The target is a helix-turn-helix transcriptional regulator from Aromatoleum, with this sequence: MDTAMHEAATSKVITLSPQAEAAIVFWSAPMDSMHTAQTVCAVTGMAFNTLTNWRSQGEGPKSVRRGGRAYYRKSDVLAWMQGE

Its site spans several helices, their connecting loops and a short stretch of strand. The binder is an antibody Fv that starts as: VH: EVQLVQSGAEVKKPGESLRISCKGSGYTFTFYSLEWVRQMPGKGLEWMGDIYPRSGLTNYSPSFQGHVTISADKSISTAYLQWSSLKASDTAMYYCARLGISEGYGLAYWGQGTLVTVSS VL: DIVMTQTPLSLPVTPGEPASISCKSSQSLYSEDFELNLLTWYLQKPGQSPQLLIYWGSDRASGVPDRFSGSGSGTDFTLKISRVEAEDVGVYYCQNRLGTPLTFGQGTKLEIK

Co-folded model of the target and the binder:
């Protein structure tokens, strides 16, 4: 399934990290929903620096910026995960 | 449980090539970044670079860019660190490490280390 | 490159007493994208691989005793041990996780005196 949910299920009995909660929200959200870089890392297992470096190089999931933050559409994240 | 098992100690001469390995188990290998860290004898930790095995994309510390190659073979859940021409200054302990998503994306899982000795 | 500077480099401590380690970065480690200070702390016990202690400047990793605490933000971070135990001996490292290269501090060797 997703990386953060798998890690939470295998390592702890009942405690969900903020990352696992973000992943749960992501998977239950509509395909056109917008998500933070932190949520994208939780779903994909990328390190934070990897996502930000790739964005600056035109790699990784498509993003839009608003202020000092990048946002990612669920459908774009999924397309990227499948090798689009 | 998550485990990172590294290849055994190596004794080499300057100018020789070498590839050491880090095999991940207990998790989906392609979903997590894996990083390499050097520790020279009696010295501190040095970040060398990382790889995201799903895409194969890498980042290198400028200190190691062009001197080492980081790669992965997804089919056997294994990452590699490779030198085409070793130097005596490459004598060190080399660790692989994987981030822990529920541990703030810090390096929560570490291999046992591979000691590389390069001497005449 | 972000330079990470630890002080002190050597820290002899009497068992049962507190210890404090400073880590300063050459630039802020606060990430607007993640709204977090991307600073981690590790302990390397003698003869062992490093182990994660603190992430995001202040959050304890799983299994880390609550006598360990992290604080600080931006460029100034502190790791504290409220009562040092013999098993706490080793070298402590801070690490920048904001940007490549993901540099470590020089290390602080904690010893029982």
């Amino acid at each position: 399934m997703d990386t953060a949910m798998h890690e939470a299920a295998t390592s702890k009995v009942i405690t969900l990290s903020p990352q696992a909660e973000a992943a749960i929200v992501f998977w239950s959200a509509p395909m056109d929903s917008m998500h933070t870089a932190q949520t994208v890392c939780a779903v994909t297992g990328m390190a934070f620096n990897t996502l930000t470096n790739w964005r600056s190089q035109g790699e990784g999931p498509k993003s839009v910026r608003r202020g000092g933050r990048a946002y990612y559409r669920k459908s774009d994240v999924l397309a990227w995960m499948q090798g689009e | 449980e998550v485990q990172l098992v590294q290849s055994g100690a190596e004794v080499k001469k300057p100018g020789e090539s070498l590839r050491i390995s880090c095999k991940g188990s207990g998790y989906t290998f392609t979903f997590y970044s894996l990083e390499w860290v050097r520790q020279m004898p009696g010295k501190g930790l040095e970040w060398m670079g990382d790889i995201y095995p799903r895409s194969g994309l890498t980042n290198y510390s400028p200190s190691f860019q062009g001197h080492v190659t980081i790669s992965a073979d997804k089919s056997i859940s294994t990452a590699y660190l490779q030198w085409s021409s070793l130097k005596a200054s490459d004598t060190a302990m080399y660790y692989c490490a994987r981030l822990g998503i529920s541990e703030g994306y810090g390096l929560a899982y570490w291999g046992q280390g591979t000691l590389v000795t390069v001497s005449s | 490159d972000i330079v990470m500077t630890q002080t002190p480099l050597s820290l002899p401590v009497t068992p049962g007493e507190p210890a404090s380690i400073s880590c300063k970065s050459s630039q802020s480690l606060y990430s607007e994208d993640f709204e977090l200070n991307l600073l981690t702390w590790y302990l390397q016990k003698p003869g062992q691989s490093p182990q994660l202690l603190i992430y995001w400047g202040s959050d304890r990793a799983s299994g880390v005793p609550d006598r360990f605490s992290g604080s600080g933000s931006g460029t100034d971070f502190t790791l504290k041990i409220s009562r040092v135990e013999a098993e706490d001996v080793g070298v402590y490292y801070c690490q920048n996780r904001l940007g490549t290269p993901l540099t470590f501090g020089q290390g602080t060797k904690l010893e029982i005196k």

Numbering is sequential along each chain. Binder residues are marked heavy or light, and unmarked residues belong to the target. All structures and binding effects here are computed predictions, not measured results.

What does heavy Y32T do in CDR-H1? It is expected to help. The tyrosine rests against target T3, whereas the smaller threonine meets G45 and hydrogen bonds to its backbone, which may be the more useful anchor. This mutant becomes the parent, the design on which substitutions are made.

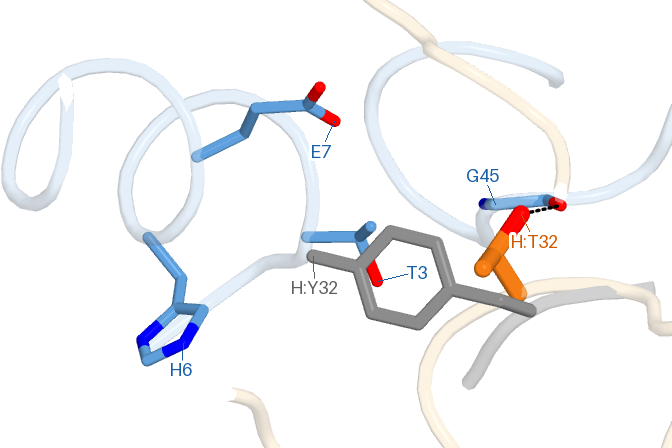
Heavy Y32T near target T3, H6, E7 and G45, with the old side chain gray, the new one orange and target residues blue. Only one of the repeated predictions is pictured each time, with dashes for its possible hydrogen bonds; the description keeps to bonds found in a majority of the models.

How do heavy L99I and heavy Y105F fare together in CDR-H3? Predicted affinity increases. Heavy position 99 stays against target A47. Heavy position 105 loses its hydroxyl's bond to the A42 backbone and packs against that alanine instead, keeping Q19, C41 and F48. This largely nonpolar patch may suit a more hydrophobic ring. Elsewhere, heavy S33 gains hydrogen bonds to G45 and A47, and heavy D50 to N49, while heavy T32 leaves G45. Both substitutions are kept, and neither can be credited alone.

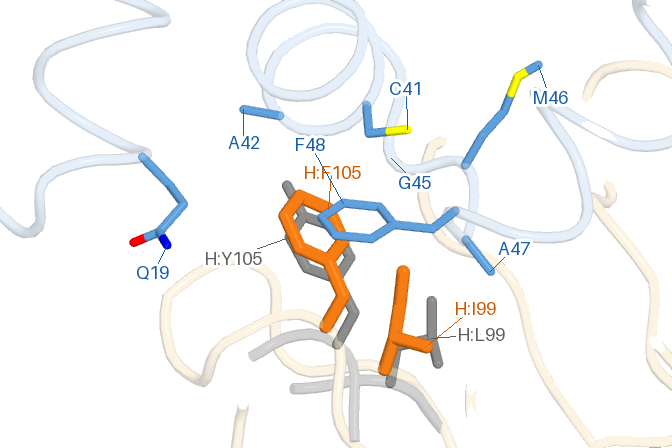
Heavy Y105F and heavy L99I among target Q19, C41, A42, A47 and F48.

What follows from heavy T58M in CDR-H2? It is favored by the calculation and joins the parent. Both residues hydrogen bond to target W54 through their own backbone, so the contacts leave the gain unexplained.

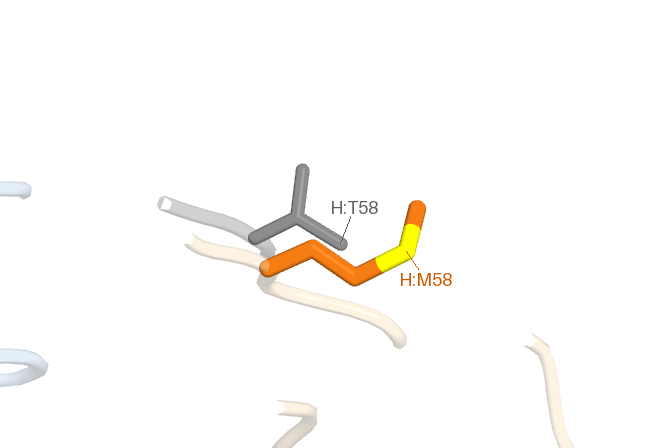
Heavy T58M, with no target residue near enough to draw.

What happens with light D33G in CDR-L1? Predicted affinity decreases sharply. The aspartate forms a salt bridge with target R55 and hydrogen bonds with R69 and the A70 backbone. Glycine loses all of these and only grazes A37. Removing the charge, and perhaps loosening the loop, probably costs an anchor. The parent stays.

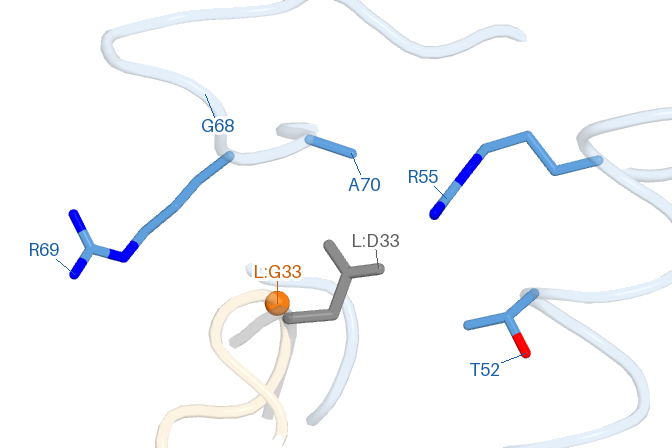
Light D33G beside target R55, R69 and A70.

And heavy F105S, back in CDR-H3? It is strongly disfavored by the calculation and is dropped. Phenylalanine covers target C41, A42 and F48, while serine reaches only F48. A small polar side chain likely leaves this hydrophobic patch underfilled.

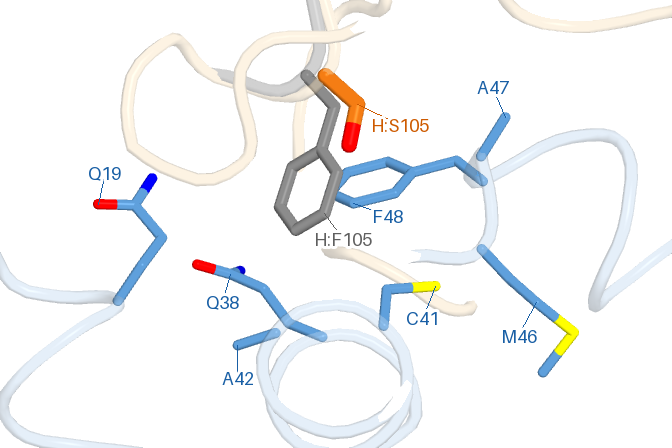
Heavy F105S facing target C41, A42 and F48.

What comes of light E35Q in CDR-L1? Predicted affinity is about the same, so the parent is retained. Glutamine still lies against target R69, with a hydrogen bond replacing the salt bridge. The negative charge therefore seems dispensable here.

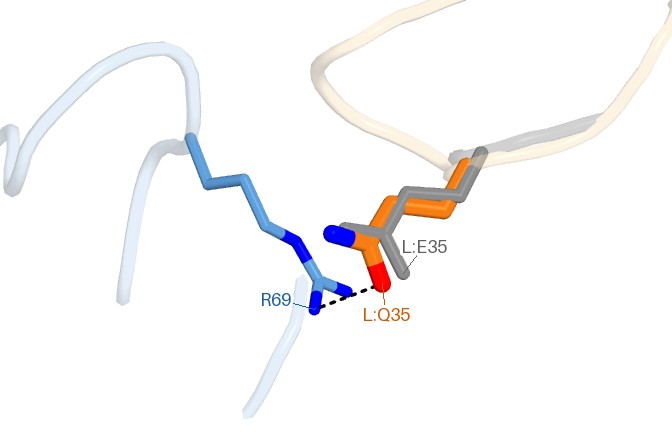
Light E35Q next to target R69.

What if heavy F31W, heavy E35K, heavy I101L and light L102F are combined? The mutant is expected to be a much weaker binder and is set aside. In the parent's CDR-H1, heavy F31 skims target T44 and G45, and heavy E35 skims A47. Heavy I101 in CDR-H3 sits against Q19, A42 and G45, and light L102 in CDR-L3 against N49. The mutant cannot be placed reliably on the target, and the effects of added bulk, altered branching and reversed charge cannot be separated.

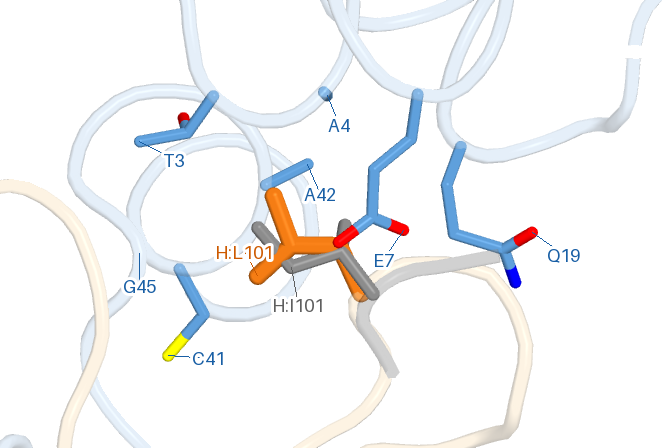
Heavy I101L, overlaid on the parent's pose, near target Q19, A42 and G45.

How does CDR-H2 respond to heavy Y52K? The substitution is expected to hurt greatly, and tyrosine stays. Its ring lies against target T44, G45, M46 and W80, and it hydrogen bonds to the T44 backbone. Lysine yields no dependable pose, plausibly because a flexible, charged chain cannot replace a flat ring on this surface.

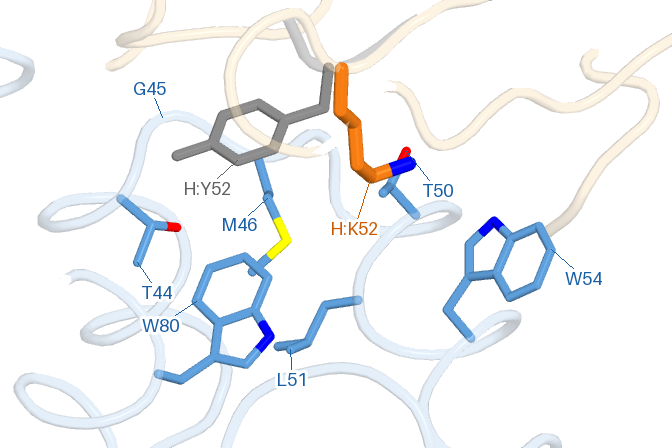
Heavy Y52K, overlaid on the parent's pose, near target T44, G45, M46 and W80.

Where do heavy I99L, heavy I101Y, heavy F105Y and light D33E lead as a set? Predicted affinity decreases steeply, and none is kept. Heavy position 99 still meets target A47, and heavy Y105 regains its bond to the A42 backbone. Heavy Y101 bonds to the G45 backbone but gives up Q19 and A42. Light E33 keeps the R55 salt bridge and touches A37, yet loses the bonds to R69 and A70, perhaps because it is too long. The backbone bond between heavy S33 and G45 also goes. Any of these losses could contribute.

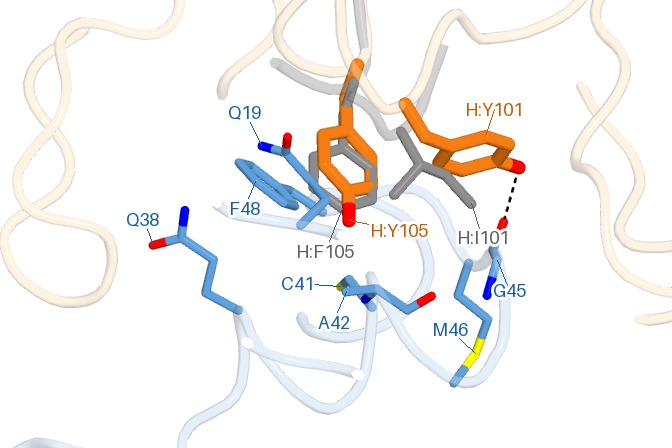
Heavy F105Y and heavy I101Y near target Q19, C41, A42, G45 and F48.

What about heavy D50N in CDR-H2? It is computed to be very unfavorable and is discarded. Aspartate hydrogen bonds to target N49, while the asparagine mutant has no trustworthy placement. The two side chains are nearly the same size, which suggests that the carboxylate itself matters.

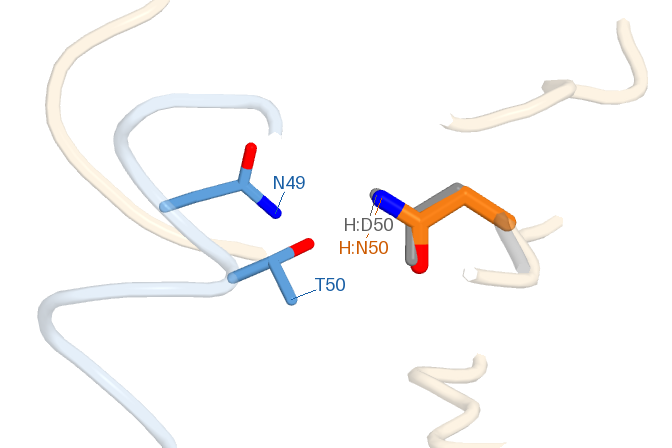
Heavy D50N, overlaid on the parent's pose, beside target N49 and T50.

How does heavy D50H fare? It is expected to hurt badly, so aspartate remains. With histidine replacing the partner of target N49, the complex again finds no reliable arrangement. Histidine can form hydrogen bonds, but like asparagine it lacks the negative charge, which may be the shared problem.

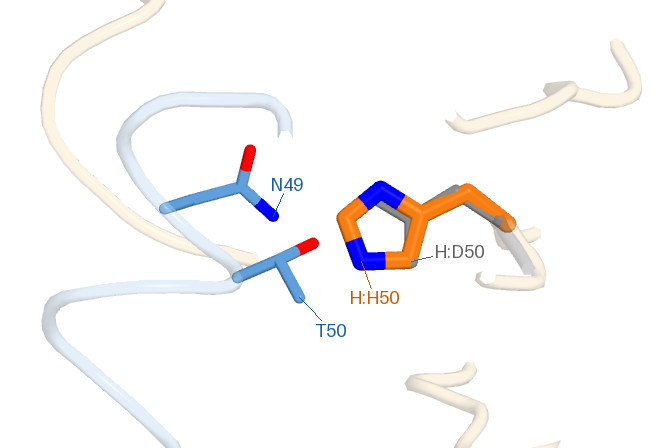
Heavy D50H, overlaid on the parent's pose, beside target N49 and T50.

What is the joint effect of heavy M58V, heavy I101R, heavy S102V and heavy F105Y? The calculation strongly disfavors this mutant, and the parent stands. Heavy position 58 loses its backbone bond to target W54, and heavy position 102 loses its bond to S17, leaving both valines with only glancing contact. Heavy R101 leaves G45 but hydrogen bonds to Q19 and A42, and heavy Y105 also bonds to A42. The new bonds apparently do not offset the losses, though no single substitution can be blamed.

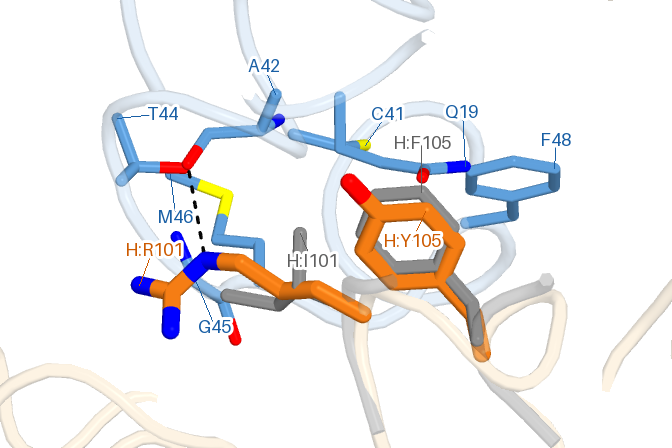
Heavy I101R and heavy F105Y among target Q19, C41, A42, G45 and F48.

What does light F34W bring to CDR-L1? It is computed to be unfavorable and is not kept. Phenylalanine nestles among target A37, Q38, C41, F48 and T52. Tryptophan loses A37 and T52, and heavy F105 comes away from F48. The larger ring may fit this hollow poorly and disturb its neighbors.

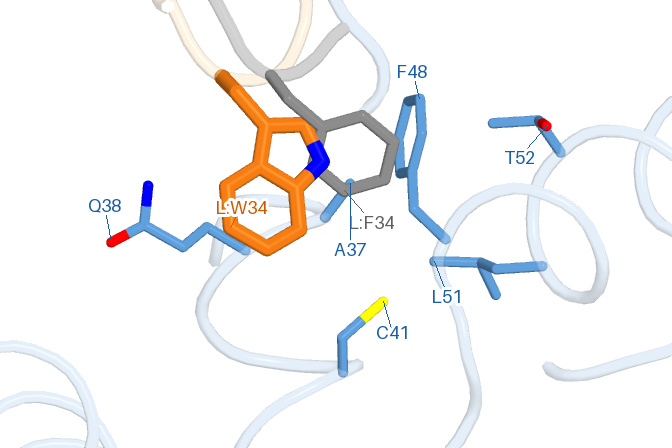
Light F34W among target A37, Q38, C41, F48 and T52.

What happens when heavy T28L, heavy R54K, heavy F105W and light E35Q arrive together? The mutant is expected to be a stronger binder and becomes the parent. Heavy W105 keeps target C41, A42 and F48, adds Q19 and Q38, and hydrogen bonds to the M46 backbone. A broad ring with its own hydrogen bond donor plausibly suits this patch. In CDR-H2, heavy K54 keeps arginine's packing and backbone bond with M81 and extends both to E84. Light Q35 again trades the R69 salt bridge for a hydrogen bond, and heavy position 28 has no lasting contact before or after. The tryptophan and lysine are likely contributors, but neither is isolated here.

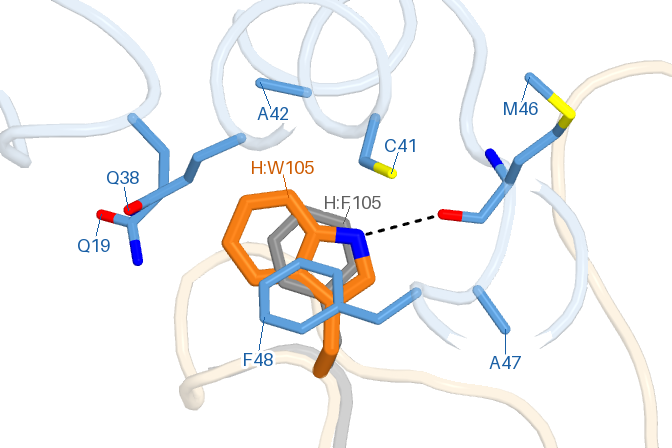
Heavy F105W among target Q19, Q38, C41, A42, M46 and F48.

And heavy F31R in CDR-H1? Predicted affinity is essentially unchanged, and phenylalanine stays. Both side chains rest on target M81, and arginine adds a bond from its backbone to T3. Its long aliphatic stem may stand in for the ring.

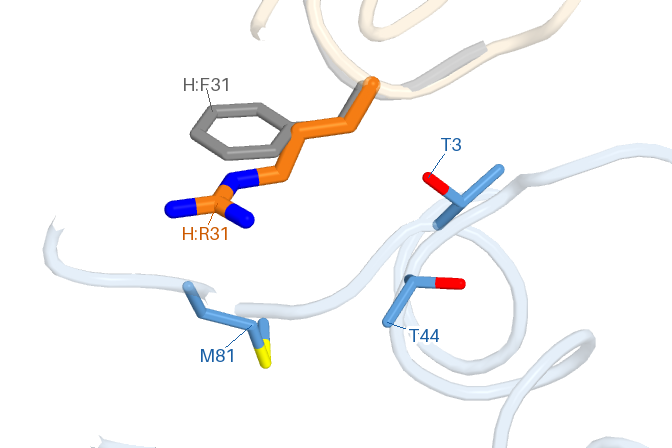
Heavy F31R near target T3, T44 and M81.

How does the pair heavy K54R and light F34L do? It is expected to be a far weaker binder and is dropped. Arginine bonds to the backbones of target M81 and Q82 but loses lysine's packing and its link to E84. Leucine keeps A37, Q38 and F48 but falls short of C41 and T52, and heavy W105 loses F48. An underfilled hollow at light position 34 is one plausible cause, although the arginine may share the cost.

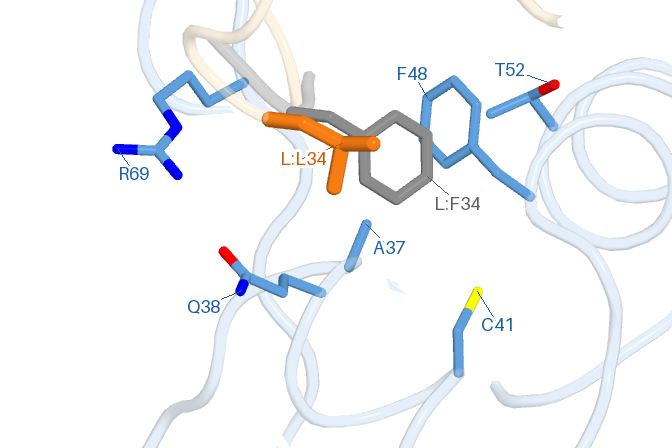
Light F34L among target A37, Q38, C41, F48 and T52.

What does heavy Y109K do in CDR-H3? It is computed to be roughly neutral, so the parent is unchanged. Neither residue touches the target consistently, which probably explains the tolerance.

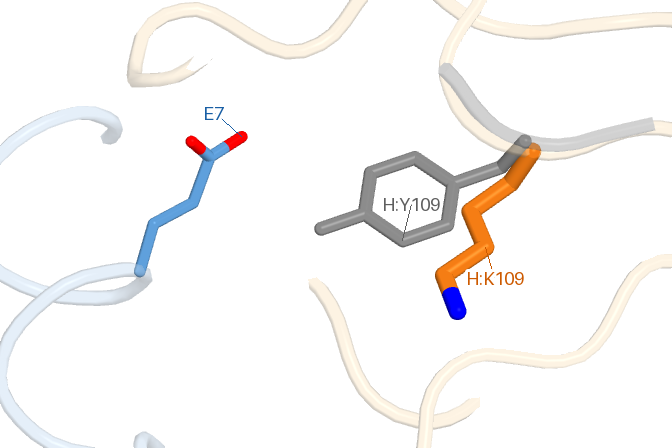
Heavy Y109K with target E7.

The best design overall carries heavy T28L, Y32T, R54K, T58M, L99I and Y105W, together with light E35Q. It is expected to be a much stronger binder than the starting Fv, and its interface is confidently predicted. Its sequence is: VH: EVQLVQSGAEVKKPGESLRISCKGSGYLFTFTSLEWVRQMPGKGLEWMGDIYPKSGLMNYSPSFQGHVTISADKSISTAYLQWSSLKASDTAMYYCARIGISEGWGLAYWGQGTLVTVSS VL: DIVMTQTPLSLPVTPGEPASISCKSSQSLYSEDFQLNLLTWYLQKPGQSPQLLIYWGSDRASGVPDRFSGSGSGTDFTLKISRVEAEDVGVYYCQNRLGTPLTFGQGTKLEIK

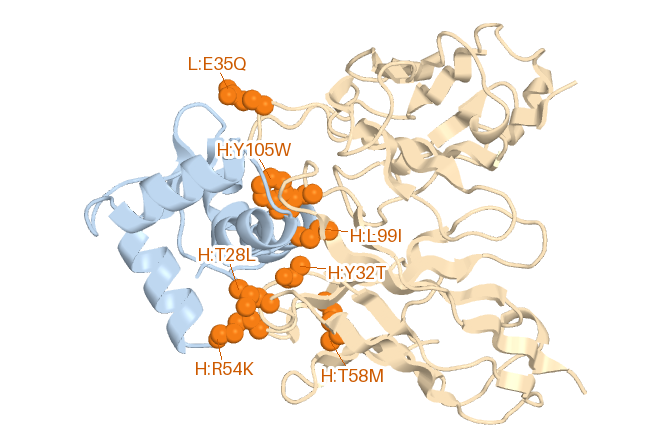
The whole final complex, with the target pale blue, the binder pale orange and side chains that differ from the start as orange spheres.

The predictions favor an aromatic core held by specific polar contacts. Heavy position 105 wants a large hydrophobic ring over target C41, A42 and F48, with tryptophan in the best design. Light position 34 prefers phenylalanine on the adjoining surface, and heavy position 52 prefers tyrosine against T44, M46 and W80. Around these, the calculation favors aspartate at heavy position 50 for N49 and at light position 33 for R55, R69 and A70.

Threonine at heavy position 32 and methionine at heavy position 58 are each predicted to help, while heavy I99 and heavy K54 are supported only in combinations. Heavy positions 31 and 109 and light position 35 tolerate the single substitutions tried. The predictions argue against putting small polar or charged residues in place of the core rings, resizing light F34, or removing the carboxylate from either anchoring aspartate.